A phenylalanine on a helix of the ribonuclease VapC marks the site for this antibody Fv, with a patch of leucines and a methionine beside it.

Target sequence: MIYLDTSFLTPLFREEATSAKVAAFLFRQTAGTLAVSKWTAVEFASLISRDVRMGALTSGQGRRLIAEFDSMVDASLVVLIPSGNDFDLAQEYVANFATQLRGPDALHLAVAHNNGVEFIATLDDGMLSAAKKLKVSARRVIR

Starting design: VH: QVQLVQSGAEVKKPGASVKVSCKAFGYTFLVKAIHWVRQAPGQGLEWVGWILPGLGATNYAQKFQGRVTMTRDTSISTAYMELSRLRSDDTAVYYCARAKYFDIILAIWGQGTMVTVSS VL: DIQMTQSPSSVSASVGDRVTIACRASESIIKFLNWYQQRPGKAPQLLIYAAKNLQSGVPSRFSGSGSGTDFTLTINSLQPEDFATYYCQQYVINITTFGGGTKLEIK

Computed backbone of the complex, before any changes:
Amino acid sequence: MIYLDTSFLTPLFREEATSAKVAAFLFRQTAGTLAVSKWTAVEFASLISRDVRMGALTSGQGRRLIAEFDSMVDASLVVLIPSGNDFDLAQEYVANFATQLRGPDALHLAVAHNNGVEFIATLDDGMLSAAKKLKVSARRVIR
Amino acid sequence: QVQLVQSGAEVKKPGASVKVSCKAFGYTFLVKAIHWVRQAPGQGLEWVGWILPGLGATNYAQKFQGRVTMTRDTSISTAYMELSRLRSDDTAVYYCARAKYFDIILAIWGQGTMVTVSS
Amino acid sequence: DIQMTQSPSSVSASVGDRVTIACRASESIIKFLNWYQQRPGKAPQLLIYAAKNLQSGVPSRFSGSGSGTDFTLTINSLQPEDFATYYCQQYVINITTFGGGTKLEIK
């Protein structure tokens, strides 16, 4: 099972230099082995909300992107629901001050760890650095 | 409007090759796979393979390995399927279809291209 | 390779009937199953994706259910335009297979 963080999925919905490479990686995977969490949907909506507030998107465009993301997640990914143990572990991860983790990223790491994922796929350098310090497997998987 | 428009019907002899085109309109061509599905007369649906136009990555059903080649021209948003060493049992309607996401949910279908292989 | 078995291969029903079509996978496909409708002489059209999700524009009389290996398409109040062939499709891997189809005919 490969856990996908929000930064890895956004190129599928907001055209970026990495979009083709992200798509190619995902199409090579077995669908039943790709996972996100319920938290991922909140983070994606937050990114879209910022784009609307900054004037990069209209409200209608933003609502369409959120609906398309939610539909893709439901259709194509295993969705993990964070447990009380995941929140407890995320607190421990944030309390490790050397990681410089914030709560949202710590929850991703905790959910991934407690569900025994092979690795976290992420484009976020902060998450890669923190995961290394916590001995949680994370990989960029594209260049 | 999102749509896929395919090339016209083809009549071929056994041993020849056929190349079917599928032109995409109304979406970003690079990040959504184009699948090819065929249907022999009176038969069910049979998946042939997919192409991801961005990097040109492909995956073919084992039955077609060595006989099918899928390509694209991103400048005109067009995918192609070429089937070689044609046999009479390759007579079918060939559909292109677009994936909904990075999966094999075939949300948008072309009109189909009839390929007839007869001696 | 994951084999998809549809049953029945054909069914006769009247307008207004409730019809149920079954699809079984040779191994677990979790939720990764689609349903397509194909009217005579037309391209297939997506009805249901990921076992239970209704594609945009599909009437609410269609519903999908199931998980693992056993899946069902239900039409609650059959309409004249629903006489067609129905296919299931697994997509749990980057290779897909279709069921053999179920032809729905007017009684």
């Amino acid at each position: 099972m490969i856990y996908l963080d929000t930064s890895f999925l956004t190129p599928l919905f907001r055209e970026e230099a990495t979009s083709a490479k992200v798509a190619a990686f995902l199409f090579r995977q077995t669908a039943g082995t790709l996972a996100v969490s319920k938290w991922t949907a909140v983070e994606f909506a937050s990114l879209i909300s910022r784009d609307v507030r900054m004037g990069a998107l209209t409200s209608g465009q933003g609502r369409r992107l959120i609906a398309e993301f939610d539909s893709m997640v439901d259709a194509s990914l295993v969705v993990l629901i964070p447990s009380g143990n995941d929140f407890d572990l995320a607190q421990e991860y944030v309390a490790n001050f050397a990681t410089q983790l914030r709560g949202p990223d710590a929850l991703h790491l905790a959910v991934a760890h407690n569900n025994g994922v092979e690795f976290i796929a992420t484009l976020d350098d902060g998450m890669l650095s923190a995961a290394k310090k916590l001995k949680v497997s994370a990989r960029r998987v594209i260049r | 409007q999102v749509q896929l428009v395919q090339s016209g019907a083809e009549v071929k002899k056994p041993g020849a090759s056929v190349k079917v085109s599928c032109k995409a309109f109304g979406y970003t061509f690079l990040v959504k796979a184009i699948h090819w599905v065929r249907q022999a007369p009176g038969q069910g649906l049979e998946w042939v393979g997919w192409i991801l136009p961005g990097l040109g990555a492909t995956n073919y059903a084992q039955k077609f390995q060595g006989r099918v080649t899928m390509t694209r021209d991103t400048s005109i948003s067009t995918a192609y399927m070429e089937l070689s060493r044609l046999r009479s049992d390759d007579t079918a309607v060939y559909y292109c279809a677009r994936a909904k996401y990075f999966d094999i949910i075939l949300a948008i279908w072309g009109q189909g291209t009839m390929v007839t292989v007869s001696s | 390779d994951i084999q998809m078995t549809q049953s029945p291969s054909s069914v006769s029903a009247s307008v207004g009937d409730r019809v149920t079509i079954a699809c079984r996978a040779s191994e677990s496909i979790i939720k990764f199953l689609n349903w397509y409708q194909q009217r005579p002489g037309k391209a297939p059209q997506l009805l249901i994706y990921a076992a239970k999700n209704l594609q945009s524009g599909v009437p609410s009389r269609f519903s999908g259910s199931g998980s693992g290996t056993d899946f069902t398409l239900t039409i609650n109040s059959l309409q004249p335009e629903d006489f067609a062939t129905y296919y299931c499709q697994q997509y749990v891997i980057n290779i897909t297979t279709f069921g053999g189809g179920t032809k729905l005919e007017i009684k």

All structures here are computed models, and all binding outcomes are predictions drawn from them rather than measurements. Numbering is sequential along each chain. Binder residues carry VH or VL, and unmarked residues, such as that phenylalanine, F27, belong to the target. Each step mutates the parent sequence, the best design so far.

## Step 1

What follows from VH Y to P at position 101, D to R at 103 and I to L at 105, with VL I to L at 93?

Binding is predicted to weaken greatly. In the parent, VH Y101 and VH D103 hydrogen-bond to S71 and S76, respectively. Proline cannot keep the tyrosine's bond and arginine reverses a charge, but the mutant cannot be placed reliably, so the cause is uncertain.

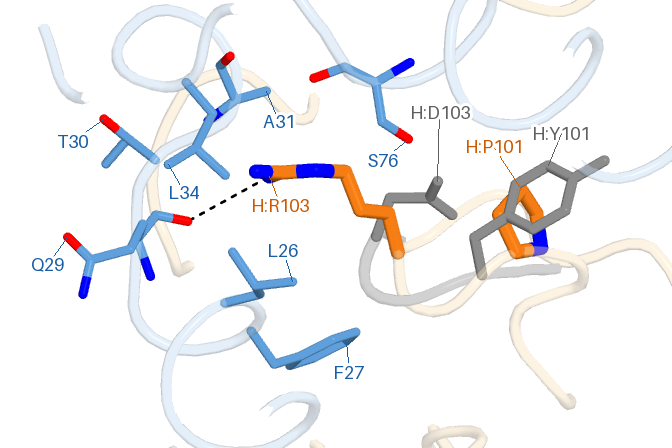
VH Y to P at 101 and D to R at 103 are shown near F27 and S76, with old side chains gray, new ones orange and target residues blue. These views use one predicted model apiece and draw its polar contacts as dashes; the description keeps to bonds found in a majority of the models.

## Step 2

How do VH F to M at position 102 and I to Y at 105 fare alongside VL N to D at 94?

The mutant is expected to be a weaker binder. VH F102 normally nestles among L12, L26, F27, L34, M72, S76 and L77. Flexible methionine may fill this hydrophobic pocket less well, though no dependable model shows it.

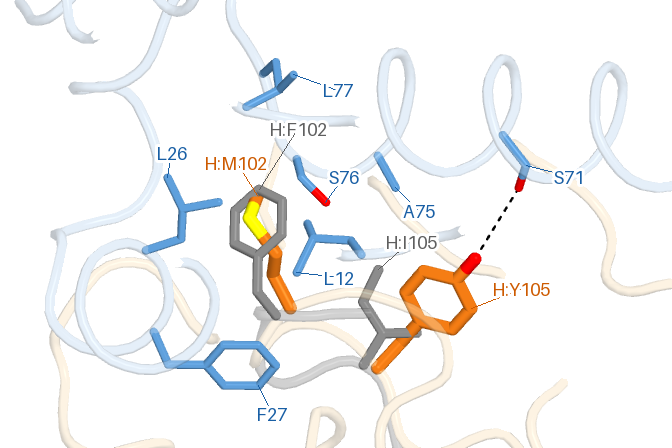
VH F to M at 102 and I to Y at 105 appear with L26, F27 and A75.

## Step 3

What about VL F to V at position 32, Y to L at 49, V to M at 92 and N to D at 94?

Predicted binding is about the same, so the parent stays. VL V32 keeps only A31 and VL L49 cannot hydrogen-bond to S71, while VL D94 and VH I104 gain contact with F27, perhaps compensating.

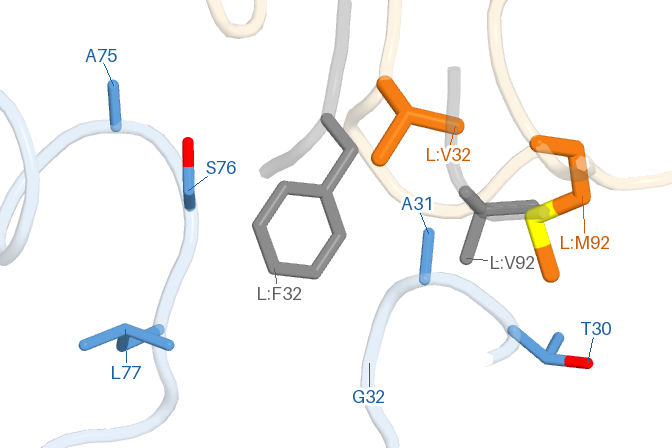
VL F to V at 32 and V to M at 92 appear with A31, G32 and S76.

## Step 4

What comes of VH L to I at position 55 and F to Y at 102, with VL Y to F at 91?

The combination is computed to be unfavorable. VH Y102 hydrogen-bonds to the L12 backbone but leaves much of the pocket, suggesting that a hydroxyl fits poorly there. VL F91 loses the bond to the A75 backbone, and VH I55 trades K21 for A24.

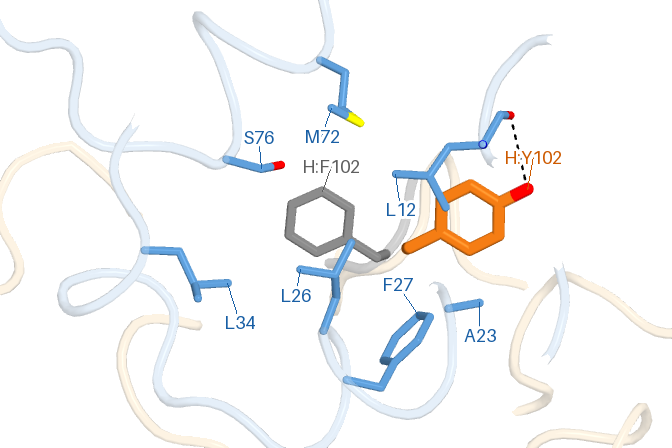
VH F to Y at 102 is drawn among L12, A23, L26 and F27.

## Step 5

What does VL F to Y at position 32 do alone?

It is predicted to strengthen binding and enters the parent sequence. This CDR-L1 ring still rests against A31, G32 and S76, and now hydrogen-bonds to the G32 backbone. That bond probably explains the gain in this setting, although VL K31 loses its bond to L77.

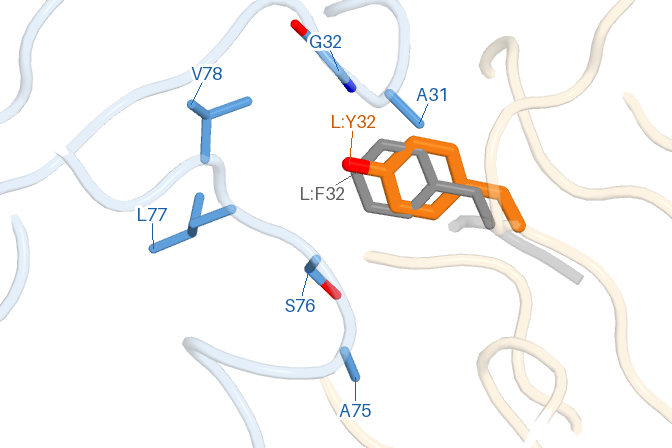
VL F to Y at 32 is drawn beside A31, G32 and S76.

## Step 6

How does binding respond to VH W to S at position 50 and L to I at 55, with VL Y to V at 32?

These mutations are predicted to diminish it sharply. VL V32 loses G32 and S76, and VL Y91 no longer bonds to A75. VH S50 still touches F27, but presumably covers it far less than tryptophan does.

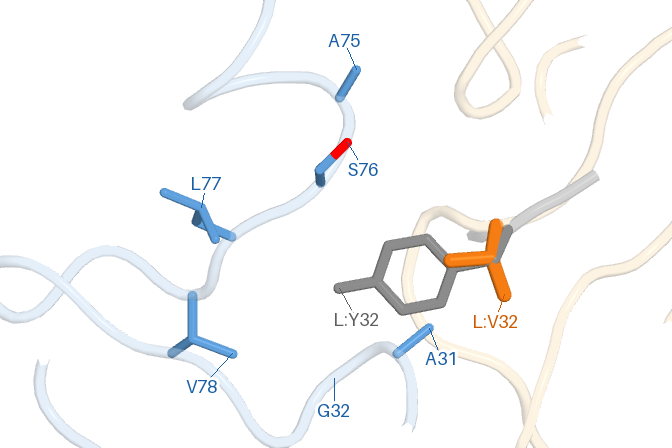
VL Y to V at 32 appears with A31, G32 and S76.

## Step 7

What is the effect of VH A to P at position 33?

It is computed to be roughly neutral and is not kept. Either residue in this CDR-H1 position lies against F27. Elsewhere, VL N94 gains contact with F27 while VH F102 loses L77.

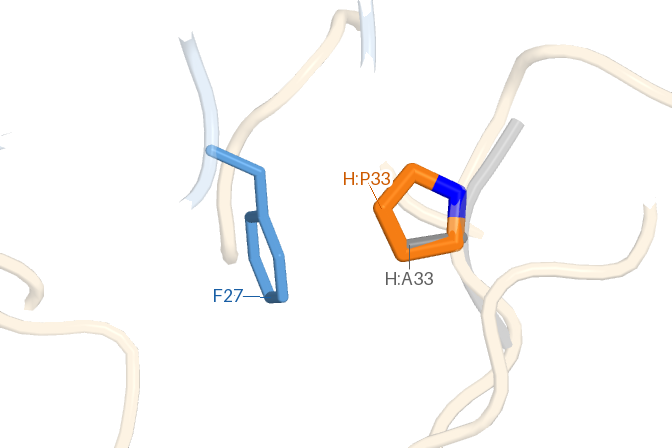
VH A to P at 33 is shown beside F27.

## Step 8

Where do VH Y to T at position 101 and F to N at 102 lead, together with VL N to R at 53?

The result is expected to be a much weaker binder. Polar asparagine plausibly suits the hydrophobic pocket badly, and the bond from VL N53 to D74 is at risk. The modeled placement is too uncertain to confirm either idea.

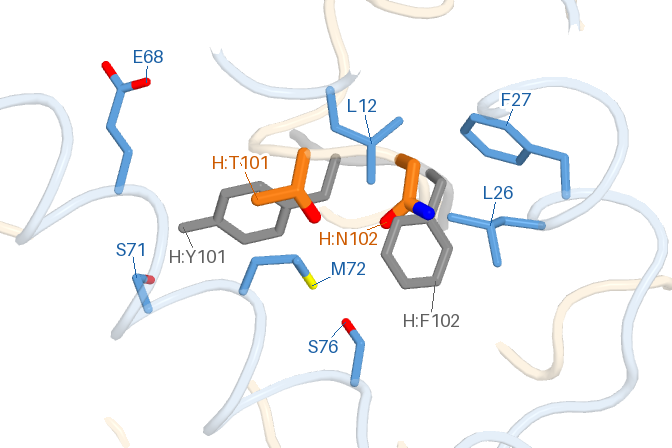
VH Y to T at 101 and F to N at 102 appear with L26, S71 and M72.

## Step 9

What happens with VH A to L at position 57, Y to T at 101 and F to Y at 102, plus VL K to Q at 31?

Together they are predicted to weaken binding. VH T101 loses the S71 hydrogen bond, and VH Y102 reaches only part of the pocket. Neutral VL Q31 gives up a salt bridge to D74, which also loses its bond from VL N53.

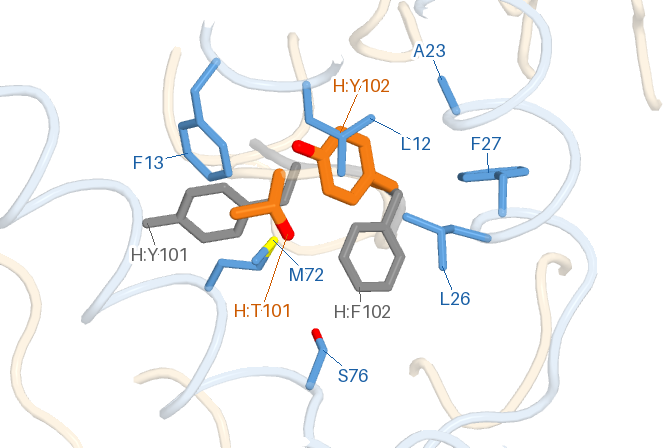
VH Y to T at 101 and F to Y at 102 are drawn with L12, L26 and M72.

## Step 10

How do VL Y to F at position 32, V to Y at 92 and I to T at 93 compare with the parent?

Expected binding hardly changes, and the parent stands. The hydrogen bond to G32 disappears, possibly offset by VL Y92 lying against T30 and G32. VL position 92 keeps its bond to A31, which needs only backbone atoms.

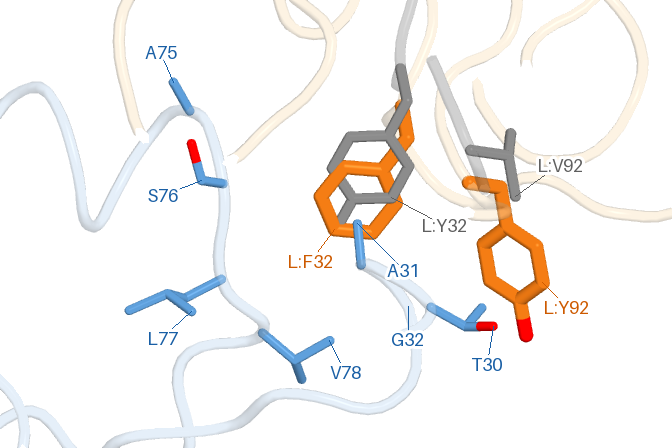
VL Y to F at 32 and V to Y at 92 appear with T30, A31 and G32.

## Step 11

What results from VH V to S at position 31, Y to I at 101 and F to Y at 102?

This set is computed to be unfavorable. VH S31 lets go of S19, and VH I101 exchanges S71 and A75 for F13. VH Y102 again has a narrower reach than phenylalanine, though its share of the loss is not isolated.

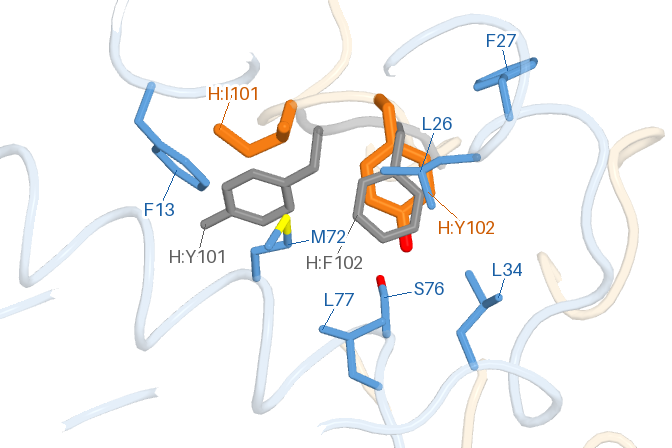
VH Y to I at 101 and F to Y at 102 are shown with F13, F27 and M72.

## Step 12

What about VH A to D at position 57, F to I at 102 and D to S at 103, with VL I to S at 30?

They are predicted to boost binding, and all carry forward. In CDR-H2, VH D57 forms a salt bridge with R28. VH I102 stays hydrophobic, touching L26 and S76, while VH S103 keeps the S76 hydrogen bond without a charge. These features may outweigh reduced pocket contact and lost bonds to S71.

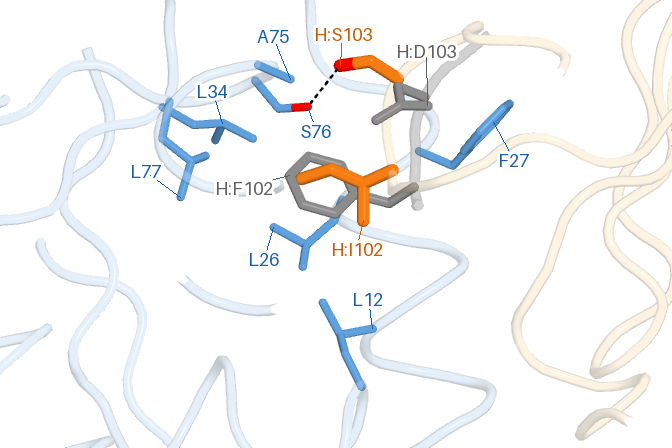
VH F to I at 102 and D to S at 103 appear with L26, F27 and S76.

## Step 13

How do VH T to N at position 28 and S to K at 103 fare with VL V to A at 92?

A much weaker binder is expected. VH K103 bonds to the L26 and Q29 backbones instead of S76, while VL I93 loses T30 and VL N94 loses R28. The other mutated positions keep their contacts, so a long, charged side chain crowding the interface is a plausible cause.

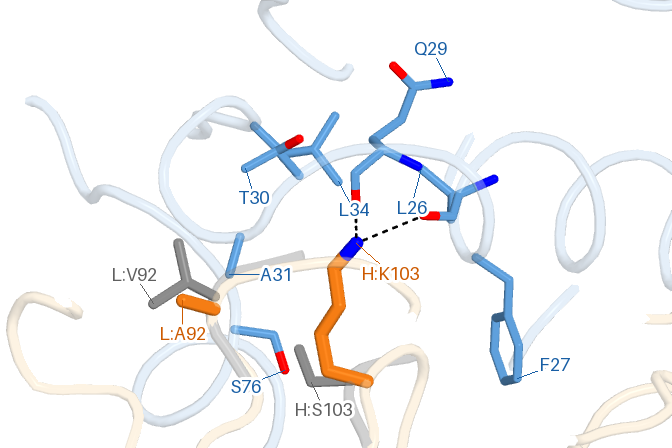
VH S to K at 103 and VL V to A at 92 are drawn with L26, Q29 and A31.

## Step 14

What follows from VH H to I at position 35 and Y to V at 101, with VL Y to S at 32?

This design is expected to be a stronger binder and becomes the parent sequence. VH V101 meets hydrophobic L12 and F13 instead of S71, M72 and A75. VH K100 now bonds to S71, and VH L30 reaches E15 and S19. The rearrangement may explain the gain, since VH I35 has no stable target contact and VL S32 only grazes A31.

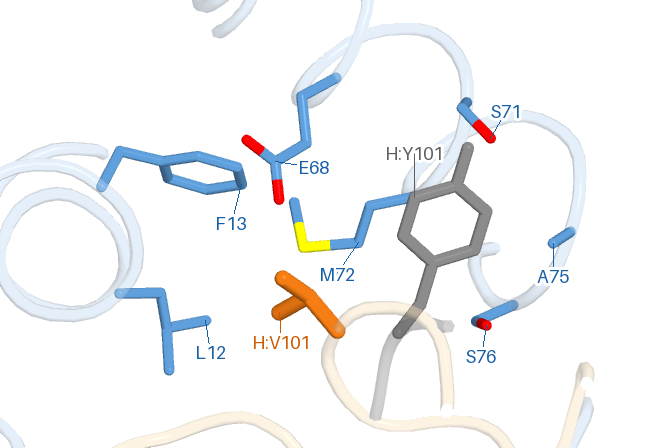
VH Y to V at 101 is shown among L12, F13, S71 and M72.

## Step 15

What comes of VH G to F at position 54, I to F at 102 and I to P at 104, with VL V to Y at 92?

The combination is computed to be strongly unfavorable and is dropped. VH F102 fills the pocket again and VH F54 meets A20 and K21, while VH L30 and VH V31 lose contacts. These changes hardly explain so large a loss; replacing glycine or adding proline may strain the loops.

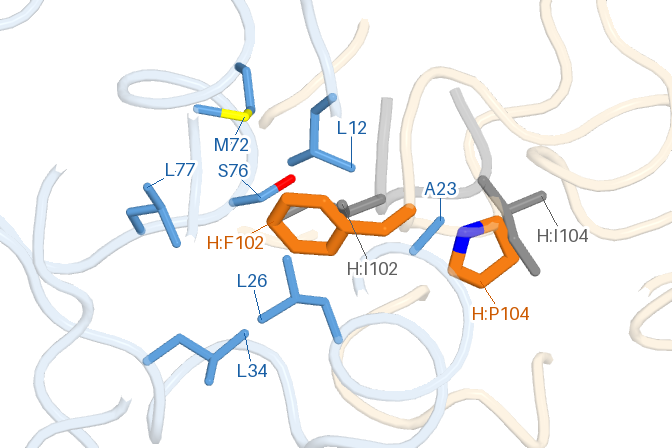
VH I to F at 102 and I to P at 104 appear with L12, L26 and M72.

## What the predictions favor

The best design comes from step 14 and retains the step 12 mutations, with serine replacing the tyrosine from step 5. It is predicted to bind far more strongly than the start.

Final design: VH: QVQLVQSGAEVKKPGASVKVSCKAFGYTFLVKAIIWVRQAPGQGLEWVGWILPGLGDTNYAQKFQGRVTMTRDTSISTAYMELSRLRSDDTAVYYCARAKVISIILAIWGQGTMVTVSS VL: DIQMTQSPSSVSASVGDRVTIACRASESISKSLNWYQQRPGKAPQLLIYAAKNLQSGVPSRFSGSGSGTDFTLTINSLQPEDFATYYCQQYVINITTFGGGTKLEIK

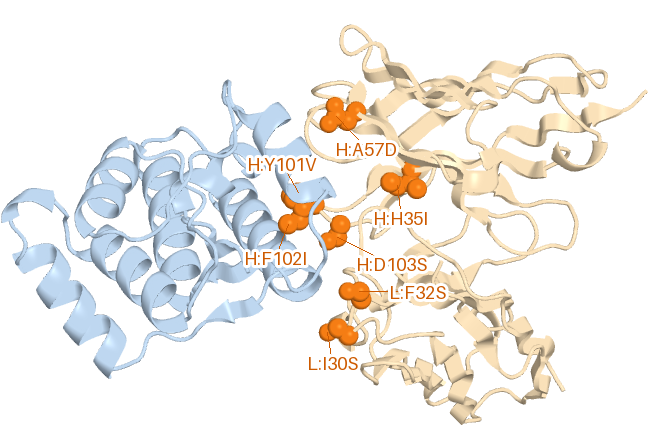
The final complex shows the target in pale blue and the binder in pale orange, with side chains that differ from the start as orange spheres.

The predictions favor hydrophobic cover for F27 from VH A33, VH W50, VH L52 and VH I104. In the neighboring patch, they favor nonpolar CDR-H3 side chains, with valine at VH 101 and isoleucine at VH 102 in the best design, followed by a short hydrogen-bonding residue at VH 103 for S76.

Polar contacts line the rim: VH K32 pairs with E68, VH K100 and VL Y49 bond to S71, and VL K31, VL Y91 and VL V92 bond to target backbone. Tyrosine at VL 32 is predicted to help alone but is dispensable.

The predictions disfavor designs with tyrosine, asparagine or methionine at VH 102, or lysine or arginine at VH 103. Those substitutions always come with others, so avoiding them is an inference from the pattern.